The starting design is a 92-residue helical minibinder that rests its second and third helices against bacterial uL13, a protein of the large ribosomal subunit.

Target sequence: MKTFTATPETVTRDWFVVDADGKTLGRIATEIALRLRGKHKPEYTPHVDTGDYIIVINAEKVTVTGNKAQGKTYYSHSGFPGGIKQISFEKLQAHKPEMIIEKAVKGMLPKGPLGRAMFRKLKVYAGAEHNHAAQQPQVLDI

Starting binder sequence: GPSEEFVRLARDALRALREYAEYKKRRAEGEDRLYYGADIWYIDETLDLVDDLADEADRADIFSRIRSLARDLGVKPEVLEDLVRAYRRRYQ

Backbone model:
């Protein structure tokens, strides 16, 4: 049986664009995290970042299921003065939809340096345009 | 190099925007305080990313975040430049 193991020298990374318009947050975040970690690849190795770059567009149009539009809340963790108040999914998405995707995906990635490297490969945009045309990203239909 | 210059400028811009957002938050009431709080949180997340930039795509992402934050805070580009200069004078 042949074991396939990635090394930093053998990793190749692709660029993908995911359109969040009409997609459910939980499902899309799970798929994005899988690809950022590289778990979808046969060369996946727990200690090496084998993941791809993921561009998300139309983050302002991502949806949630059930009562989560008002029931899902978000907190500040930066330690800023004046106390921390909750903000609902509905209000946060109207103000900064990029945070919605970023927080969901970040929660599914490892802590520490490896997870930060994976998270850095995520590029989120509120509207339909992004700044990565030079990378010639492929459309990922999920 | 140019990457180091970008990192310094980006960090200064984010910190100047953070100071401005904190000022606006202290003067705000009700729901506006929540929106400024979210902006501050996003600034702090972006500052974490600035420390580990690897390539031009990362820099493009940071630049997009700064423009989005400035827009959300009602800070025009020429005003952002003034805010950065004022921040630098206090801490340089």
């Amino acid at each position: 049986m042949k074991t396939f193991t990635a090394t930093p020298e053998t990793v190749t990374r692709d660029w993908f664009v995911v359109d969040a318009d009409g997609k459910t947050l939980g499902r899309i975040a799970t798929e994005i995290a899988l690809r950022l970690r590289g778990k979808h690849k046969p060369e996946y190795t727990p200690h090496v970042d084998t993941g791809d770059y993921i561009i998300v567009i139309n983050a302002e149009k991502v949806t949630v299921t059930g009562n989560k539009a008002q029931g899902k809340t978000y907190y500040s963790h930066s330690g800023f003065p004046g106390g921390i108040k909750q903000i609902s999914f509905e209000k946060l998405q109207a103000h900064k939809p990029e945070m919605i995707i970023e927080k969901a995906v970040k929660g599914m990635l490892p802590k520490g340096p490896l997870g930060r490297a994976m998270f850095r490969k995520l590029k989120v945009y509120a509207g339909a345009e992004h700044n990565h045309a030079a990378q010639q990203p492929q459309v990922l239909d999920i | 190099g140019p990457s180091e210059e970008f990192v310094r400028l980006a960090r200064d811009a984010l910190r100047a925007l953070r100071e401005y957002a904190e000022y606006k938050k202290r003067r705000a009431e009700g729901e506006d305080r929540l929106y400024y709080g979210a902006d501050i949180w996003y600034i702090d997340e972006t500052l974490d990313l600035v420390d580990d930039l690897a390539d031009e795509a990362d820099r493009a992402d940071i630049f997009s975040r700064i423009r989005s934050l400035a827009r959300d805070l009602g800070v025009k580009p020429e005003v952002l430049e003034d805010l950065v200069r004022a921040y630098r004078r206090r801490y340089q």

On the binder's second helix, Y35, D39, W41 and Y42 cover a patch around target H95 and M99. Acidic binder residues, including E31, E45, D58 and D72, pair with the target's lysines. Every structure here is computed, and every change in binding is a prediction model's assessment of the interface, not a measurement. Each variant is compared with the baseline, the best design up to that point, and all substitutions are in the binder.

## Variant 1: positions 31, 38, 45 and 68

This variant combines E to K at position 31, A to R at 38, E to I at 45 and S to I at 68. E31 and E45 form salt bridges with target K91 and K106, A38 grazes target L92, H95 and M99, and S68 hydrogen-bonds to target K96.

It comes out far behind in the prediction, with no reliable placement on the target. Lost charge pairs or crowding at position 38 could be responsible.

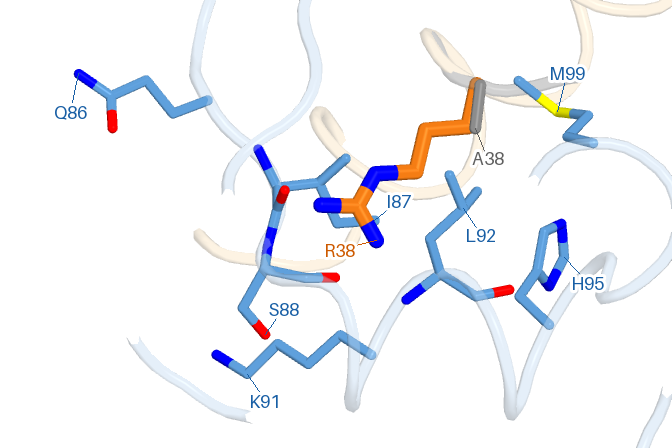
A to R at position 38, overlaid on the baseline pose near target L92, H95 and M99, with the old side chain gray, the new one orange and target residues blue. Here and below, any dashes link polar atoms that lie close in one sampled model; a bond that most other predictions lack is treated as absent in the text.

## Variant 2: position 58

D to Q at position 58 neutralizes a third-helix residue that lies against target R120 and pairs with target K123. The predicted effect is strongly negative.

Q58 still touches target R120, but the salt bridge goes, as do contacts from binder Y42 and L49 to target M99 and F119. The charge probably anchors this end of the helix.

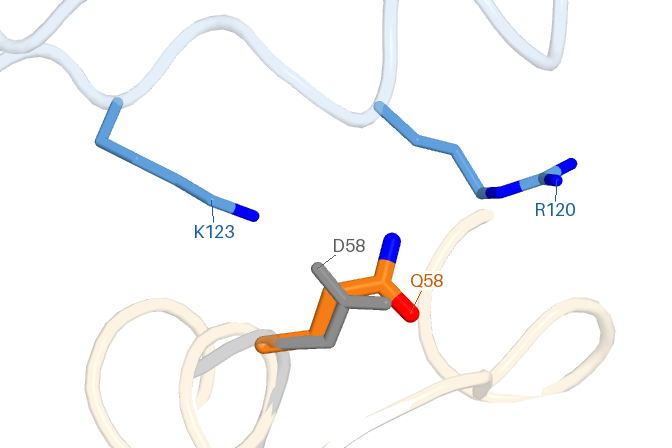
D to Q at position 58, beside target R120 and K123.

## Variant 3: positions 35, 55, 60 and 69

Y to H at position 35 comes with D to M at 55, A to Y at 60 and L to W at 69. Y35 rests against target I87, K91 and H95, while the other three only brush the target.

The set is predicted to be very damaging, and no trustworthy pose emerges to show which substitution is responsible.

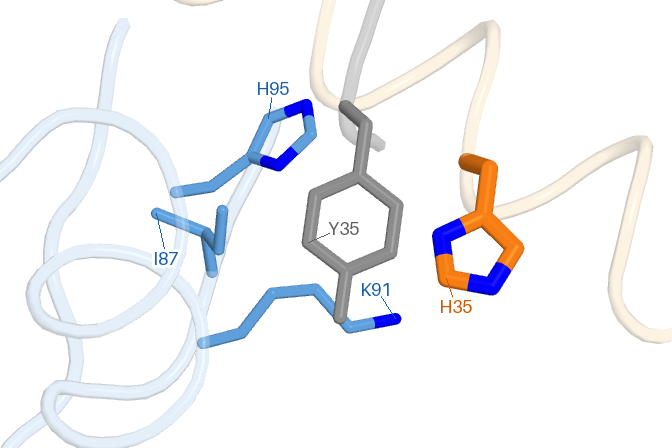
Y to H at position 35, with target I87, K91 and H95.

## Variant 4: position 34

L to E at position 34 replaces a second-helix leucine that just skims target K85, Q86 and I87. This variant comes out ahead in the prediction and becomes the baseline.

E34 lies against target I87 and forms a salt bridge with target K91. An underused hydrophobic side chain seems to have given way to one that complements a nearby positive charge.

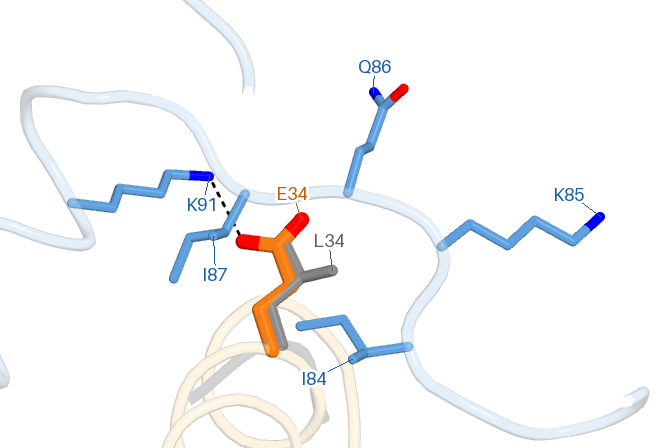
L to E at position 34, near target K85, Q86, I87 and K91.

## Variant 5: position 72

D to E at position 72 lengthens a third-helix side chain that touches target H95 and pairs with target K96. The predicted effect is negative.

E72 keeps both contacts and adds a hydrogen bond to target H95, but binder Y42 and S68 lose theirs to target E102 and K96. The extra carbon may push neighboring contacts out of alignment.

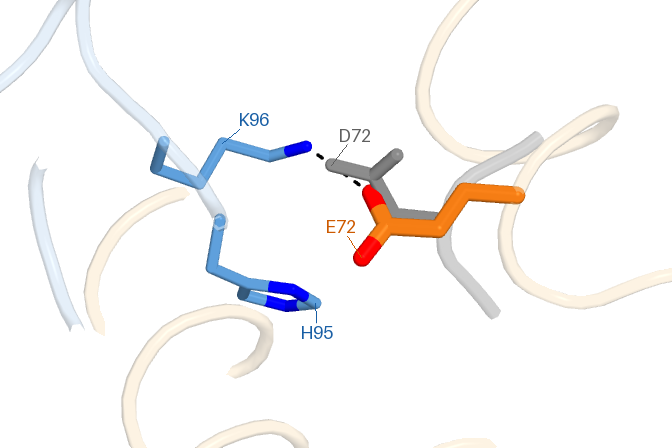
D to E at position 72, beside target H95 and K96.

## Variant 6: position 39

D to R at position 39 reverses the charge of a second-helix residue that sits against target H95 and hydrogen-bonds to it. The substitution is predicted to be severely damaging.

No dependable binding mode remains. A long, positive arginine plausibly fits badly beside target H95, with the positive target K96 next door.

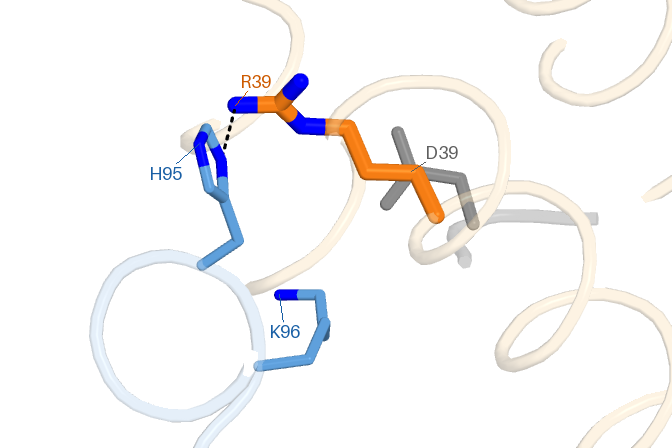
D to R at position 39, near target H95 and K96.

## Variant 7: positions 34, 54, 57 and 61

Here E to F at position 34 joins A to P at 54, A to E at 57 and D to E at 61. E34 and D61 pair with target K91 and K123, A57 touches target W15, and A54, in a loop, has no lasting contact.

The combination falls far behind in the prediction, and its pose is uncertain. Removing a salt bridge or placing a charge against tryptophan could contribute, but neither is isolated.

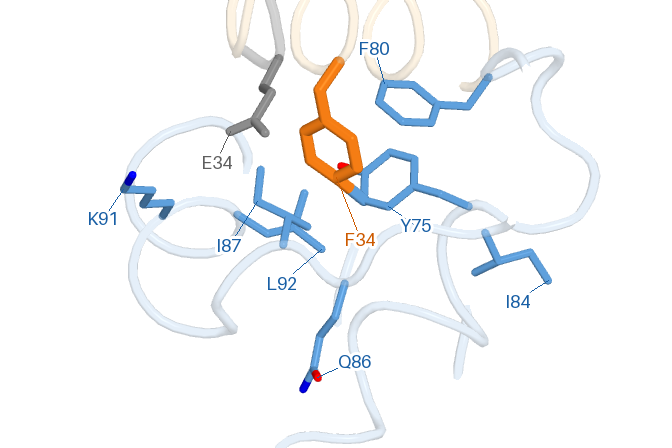
E to F at position 34, among target F80, I87 and K91.

## Variant 8: positions 33, 39, 42 and 72

The substitutions are R to K at position 33, D to N at 39, Y to F at 42 and D to N at 72. R33 has no regular partner, D39 and D72 meet target H95, and D72 also pairs with target K96. Y42 hydrogen-bonds to target E102.

The predicted effect is sharply negative, leaving no convincing pose. Side-chain shapes change little, so losing two negative charges and a hydroxyl together may be the cause.

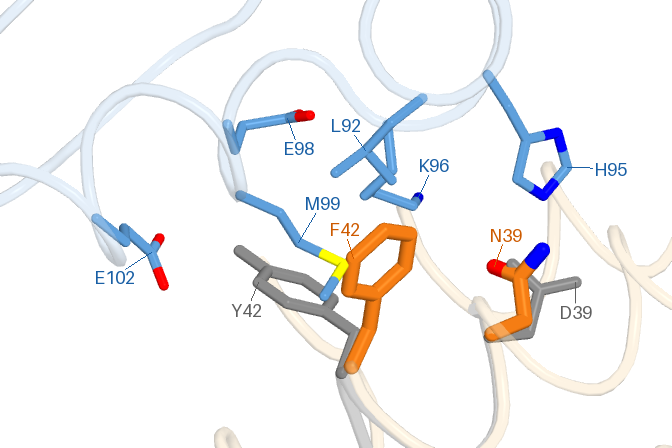
Y to F at position 42 and D to N at position 39, overlaid on the baseline pose near target H95, K96, M99 and E102.

## Variant 9: position 35

Y to S at position 35 removes the ring that lies across target I87, K91 and H95. In the prediction, this variant comes out far behind.

S35 retains contact and a backbone hydrogen bond with target H95 but no longer reaches the other two, and binder E34 loses its salt bridge. The site appears to need more nonpolar bulk than serine offers.

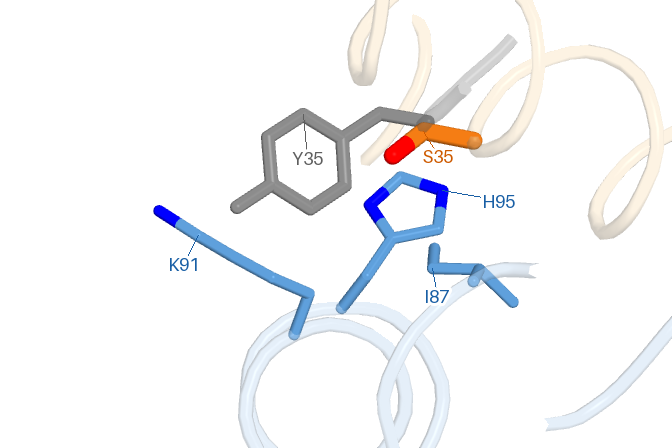
Y to S at position 35, facing target I87, K91 and H95.

## Variant 10: position 42

Y to L at position 42 replaces a second-helix ring that touches target K96, M99 and E102 and hydrogen-bonds to the last. The change is predicted to be highly damaging.

The binder cannot be placed with confidence. Leucine lacks tyrosine's flat face, reach and hydroxyl, any of which may matter on this partly polar patch.

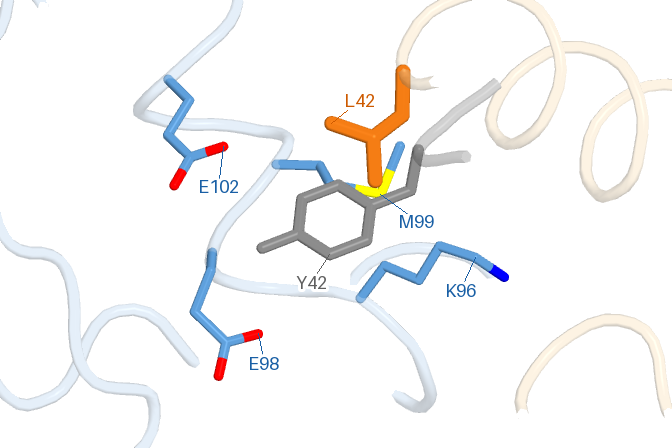
Y to L at position 42, with target K96, E98, M99 and E102.

## Variant 11: position 61

D to Y at position 61 exchanges a third-helix acid, salt-bridged to target K123, for an aromatic ring. The predicted effect is positive, and Y61 joins E34 in the baseline.

Y61 lies against target K123 and Y125 and hydrogen-bonds to target E102 and the backbone of target V124. This wider reach likely outweighs losing the salt bridge and some contacts elsewhere, including binder Y42's hydrogen bond.

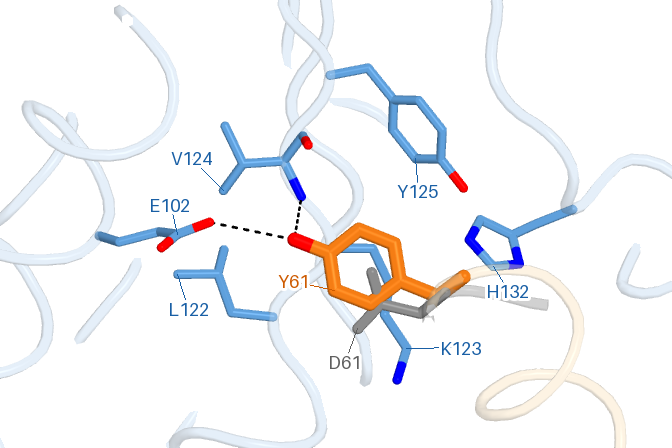
D to Y at position 61, among target E102, K123, V124 and Y125.

## Variant 12: position 41

W to K at position 41 replaces a second-helix tryptophan that spans target Y74, Y75, S76, M99 and K103. The variant comes out behind in the prediction.

K41 keeps only the packing against target M99 and brings its positive charge close to target K103. Reduced coverage and repulsion are both plausible costs.

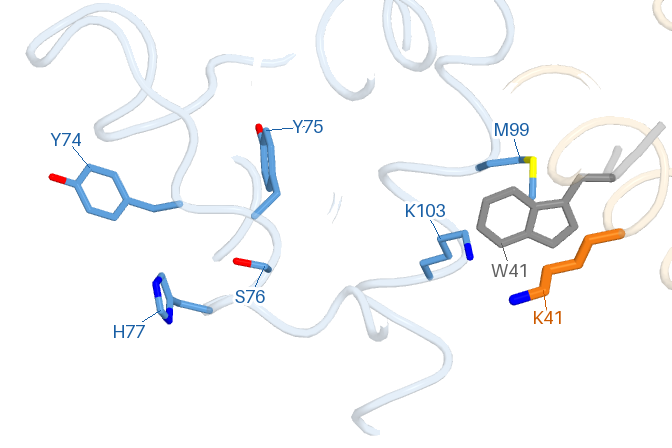
W to K at position 41, near target Y74, Y75, S76, M99 and K103.

## Variant 13: positions 45, 46, 60 and 72

This variant makes E to Q at position 45, T to S at 46, A to L at 60 and D to S at 72. E45 and D72 pair with target K106 and K96, A60 brushes target N131 and H132, and T46 has no persistent contact. The set is predicted to be advantageous, and all four enter the baseline.

Q45 and S72 hydrogen-bond to the same lysines, S72 touches target H95, and L60 rests on target N131, while S46 stays unengaged. The binder shifts, bringing its A38 against target M99 and breaking its E34 salt bridge. Better overall packing may explain the gain, though no single substitution can be credited.

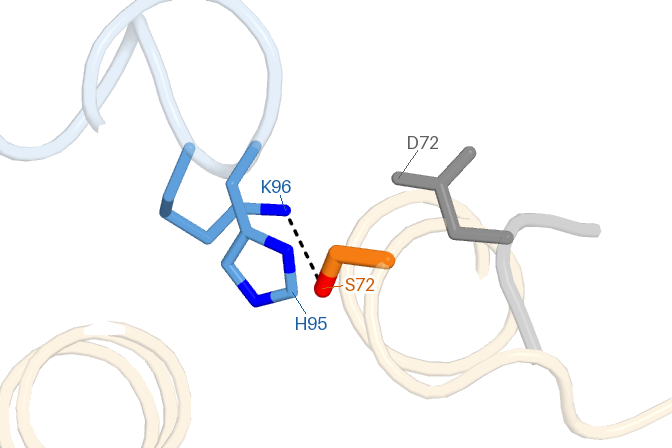
D to S at position 72, beside target H95 and K96.

## Variant 14: positions 15, 35, 42 and 61

R to E at position 15 accompanies Y to L at 35, Y to E at 42 and Y to E at 61. R15 has no stable contact. Y35 touches target K91 and H95, Y42 meets target K96, E98 and E102, and Y61 spans target E102 and K123 through Y125. The predicted effect is heavily negative.

In a shifted pose, L35 touches target I87, K91 and H95, E61 pairs with target K123, and E42 sits near the like-charged target E102. That repulsion and the lost rings at 42 and 61 are reasonable suspects.

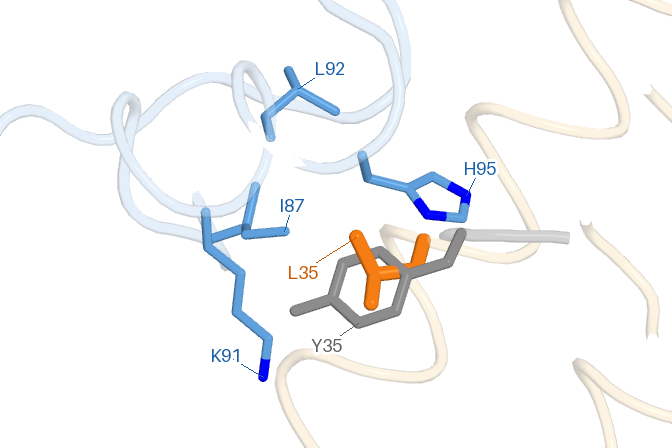
Y to L at position 35, with target I87, K91, L92 and H95.

## Variant 15: position 52

D to Q at position 52 neutralizes a loop residue salt-bridged to target R120. It is predicted to be tolerated, with no real change, so the baseline keeps D52.

Q52 lies against target R116 and R120, while binder D48 and D58 pick up salt bridges to those arginines. Neighboring acids seem able to compensate.

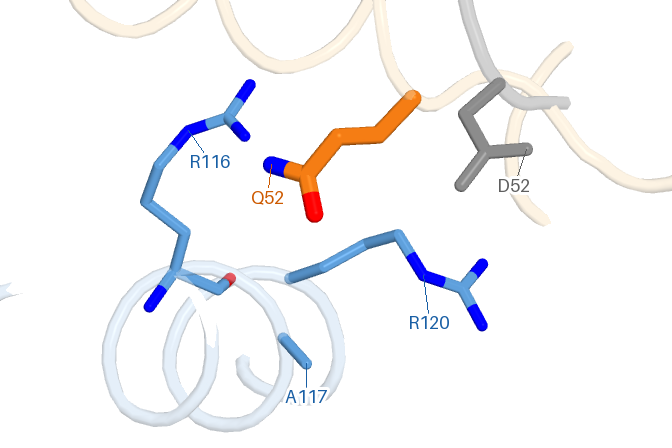
D to Q at position 52, near target R116, A117 and R120.

## Variant 16: position 72

S to Y at position 72 enlarges a residue that touches target H95 and hydrogen-bonds to target K96. The prediction puts this variant far behind.

Y72 instead lies against target K96 and E98, hydrogen-bonding to the latter, while binder Y35 and S68 lose backbone hydrogen bonds to the target. As with glutamate here, a longer side chain seems to disturb the surrounding fit.

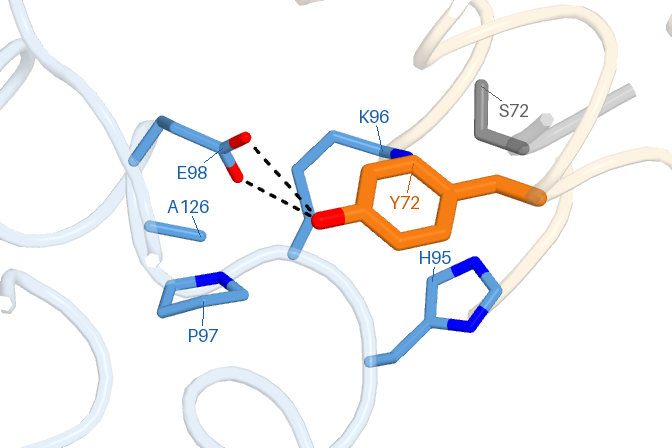
S to Y at position 72, among target H95, K96 and E98.

## Variant 17: position 35

Y to L at position 35 now appears alone, replacing the ring against target K91 and H95. It comes out about level in the prediction, and the baseline retains Y35.

L35 keeps both contacts and also reaches target I87. Given the serine result, hydrophobic bulk appears to matter more than aromaticity here, and variant 14's decline probably stems from its other substitutions.

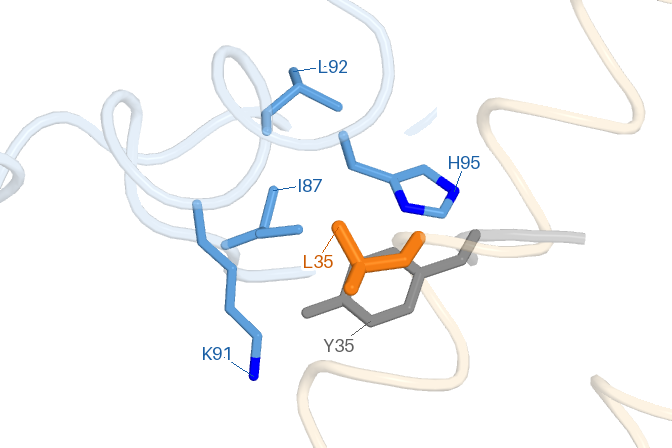
Y to L at position 35, facing target I87, K91 and H95.

## Variant 18: position 45

Q to F at position 45 replaces a second-helix amide that hydrogen-bonds to target K106. The substitution is predicted to be damaging.

F45 touches target M99, E102, K106 and F119, but the hydrogen bond is gone. The pose also moves, and binder A38, W41 and Y42 each lose a contact, although others form. Making room for the ring may cost more than its packing returns.

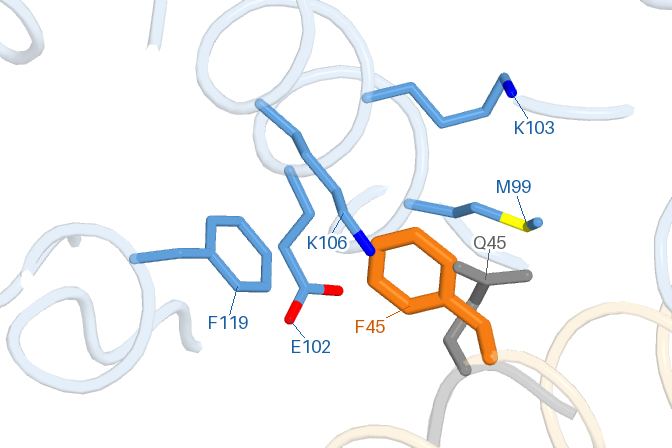
Q to F at position 45, with the baseline binder overlaid on the new pose near target M99, E102, K106 and F119.

## What the target wants from a binder

The best design overall is variant 13: GPSEEFVRLARDALRALREYAEYKKRRAEGEDREYYGADIWYIDQSLDLVDDLADEADRLYIFSRIRSLARSLGVKPEVLEDLVRAYRRRYQ

It carries E34, Q45, S46, L60, Y61 and S72 as its changes from the start. It comes out far ahead of the starting design in the prediction, with a confidently modelled interface.

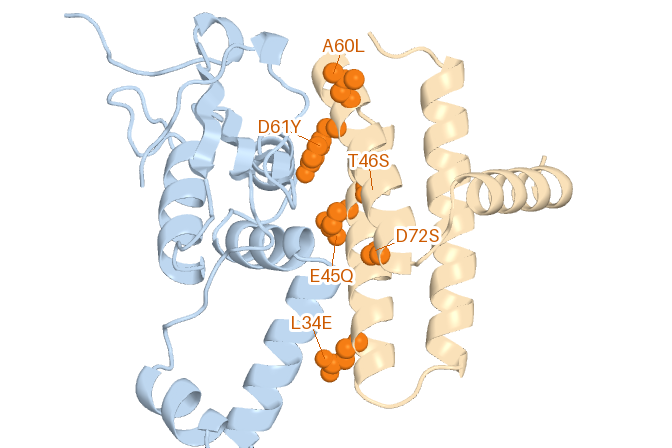
The final complex, with the target pale blue, the binder pale orange and side chains that differ from the start as orange spheres.

On the binder's second helix, the predictions favor tyrosine or leucine at 35 and aspartate at 39, both against target H95. They also favor tryptophan at 41 over target M99 and K103, and tyrosine at 42 beside target K96 and E102. Glutamate is preferred to leucine at 34, though its salt bridge does not persist in the final pose.

On the third helix, they favor an acid at 58 for target K123 and a tyrosine at 61 that both packs and hydrogen-bonds. Polar Q45, hydrophobic L60 and small S72 are supported only as a group, together with S46. The charge at loop position 52 appears dispensable.

The predictions argue against positive side chains at 39 and 41, a very small residue at 35, leucine at 42, phenylalanine at 45 and long side chains at 72. Extra contacts at one position are no guarantee of better predicted binding when they come at the expense of contacts elsewhere.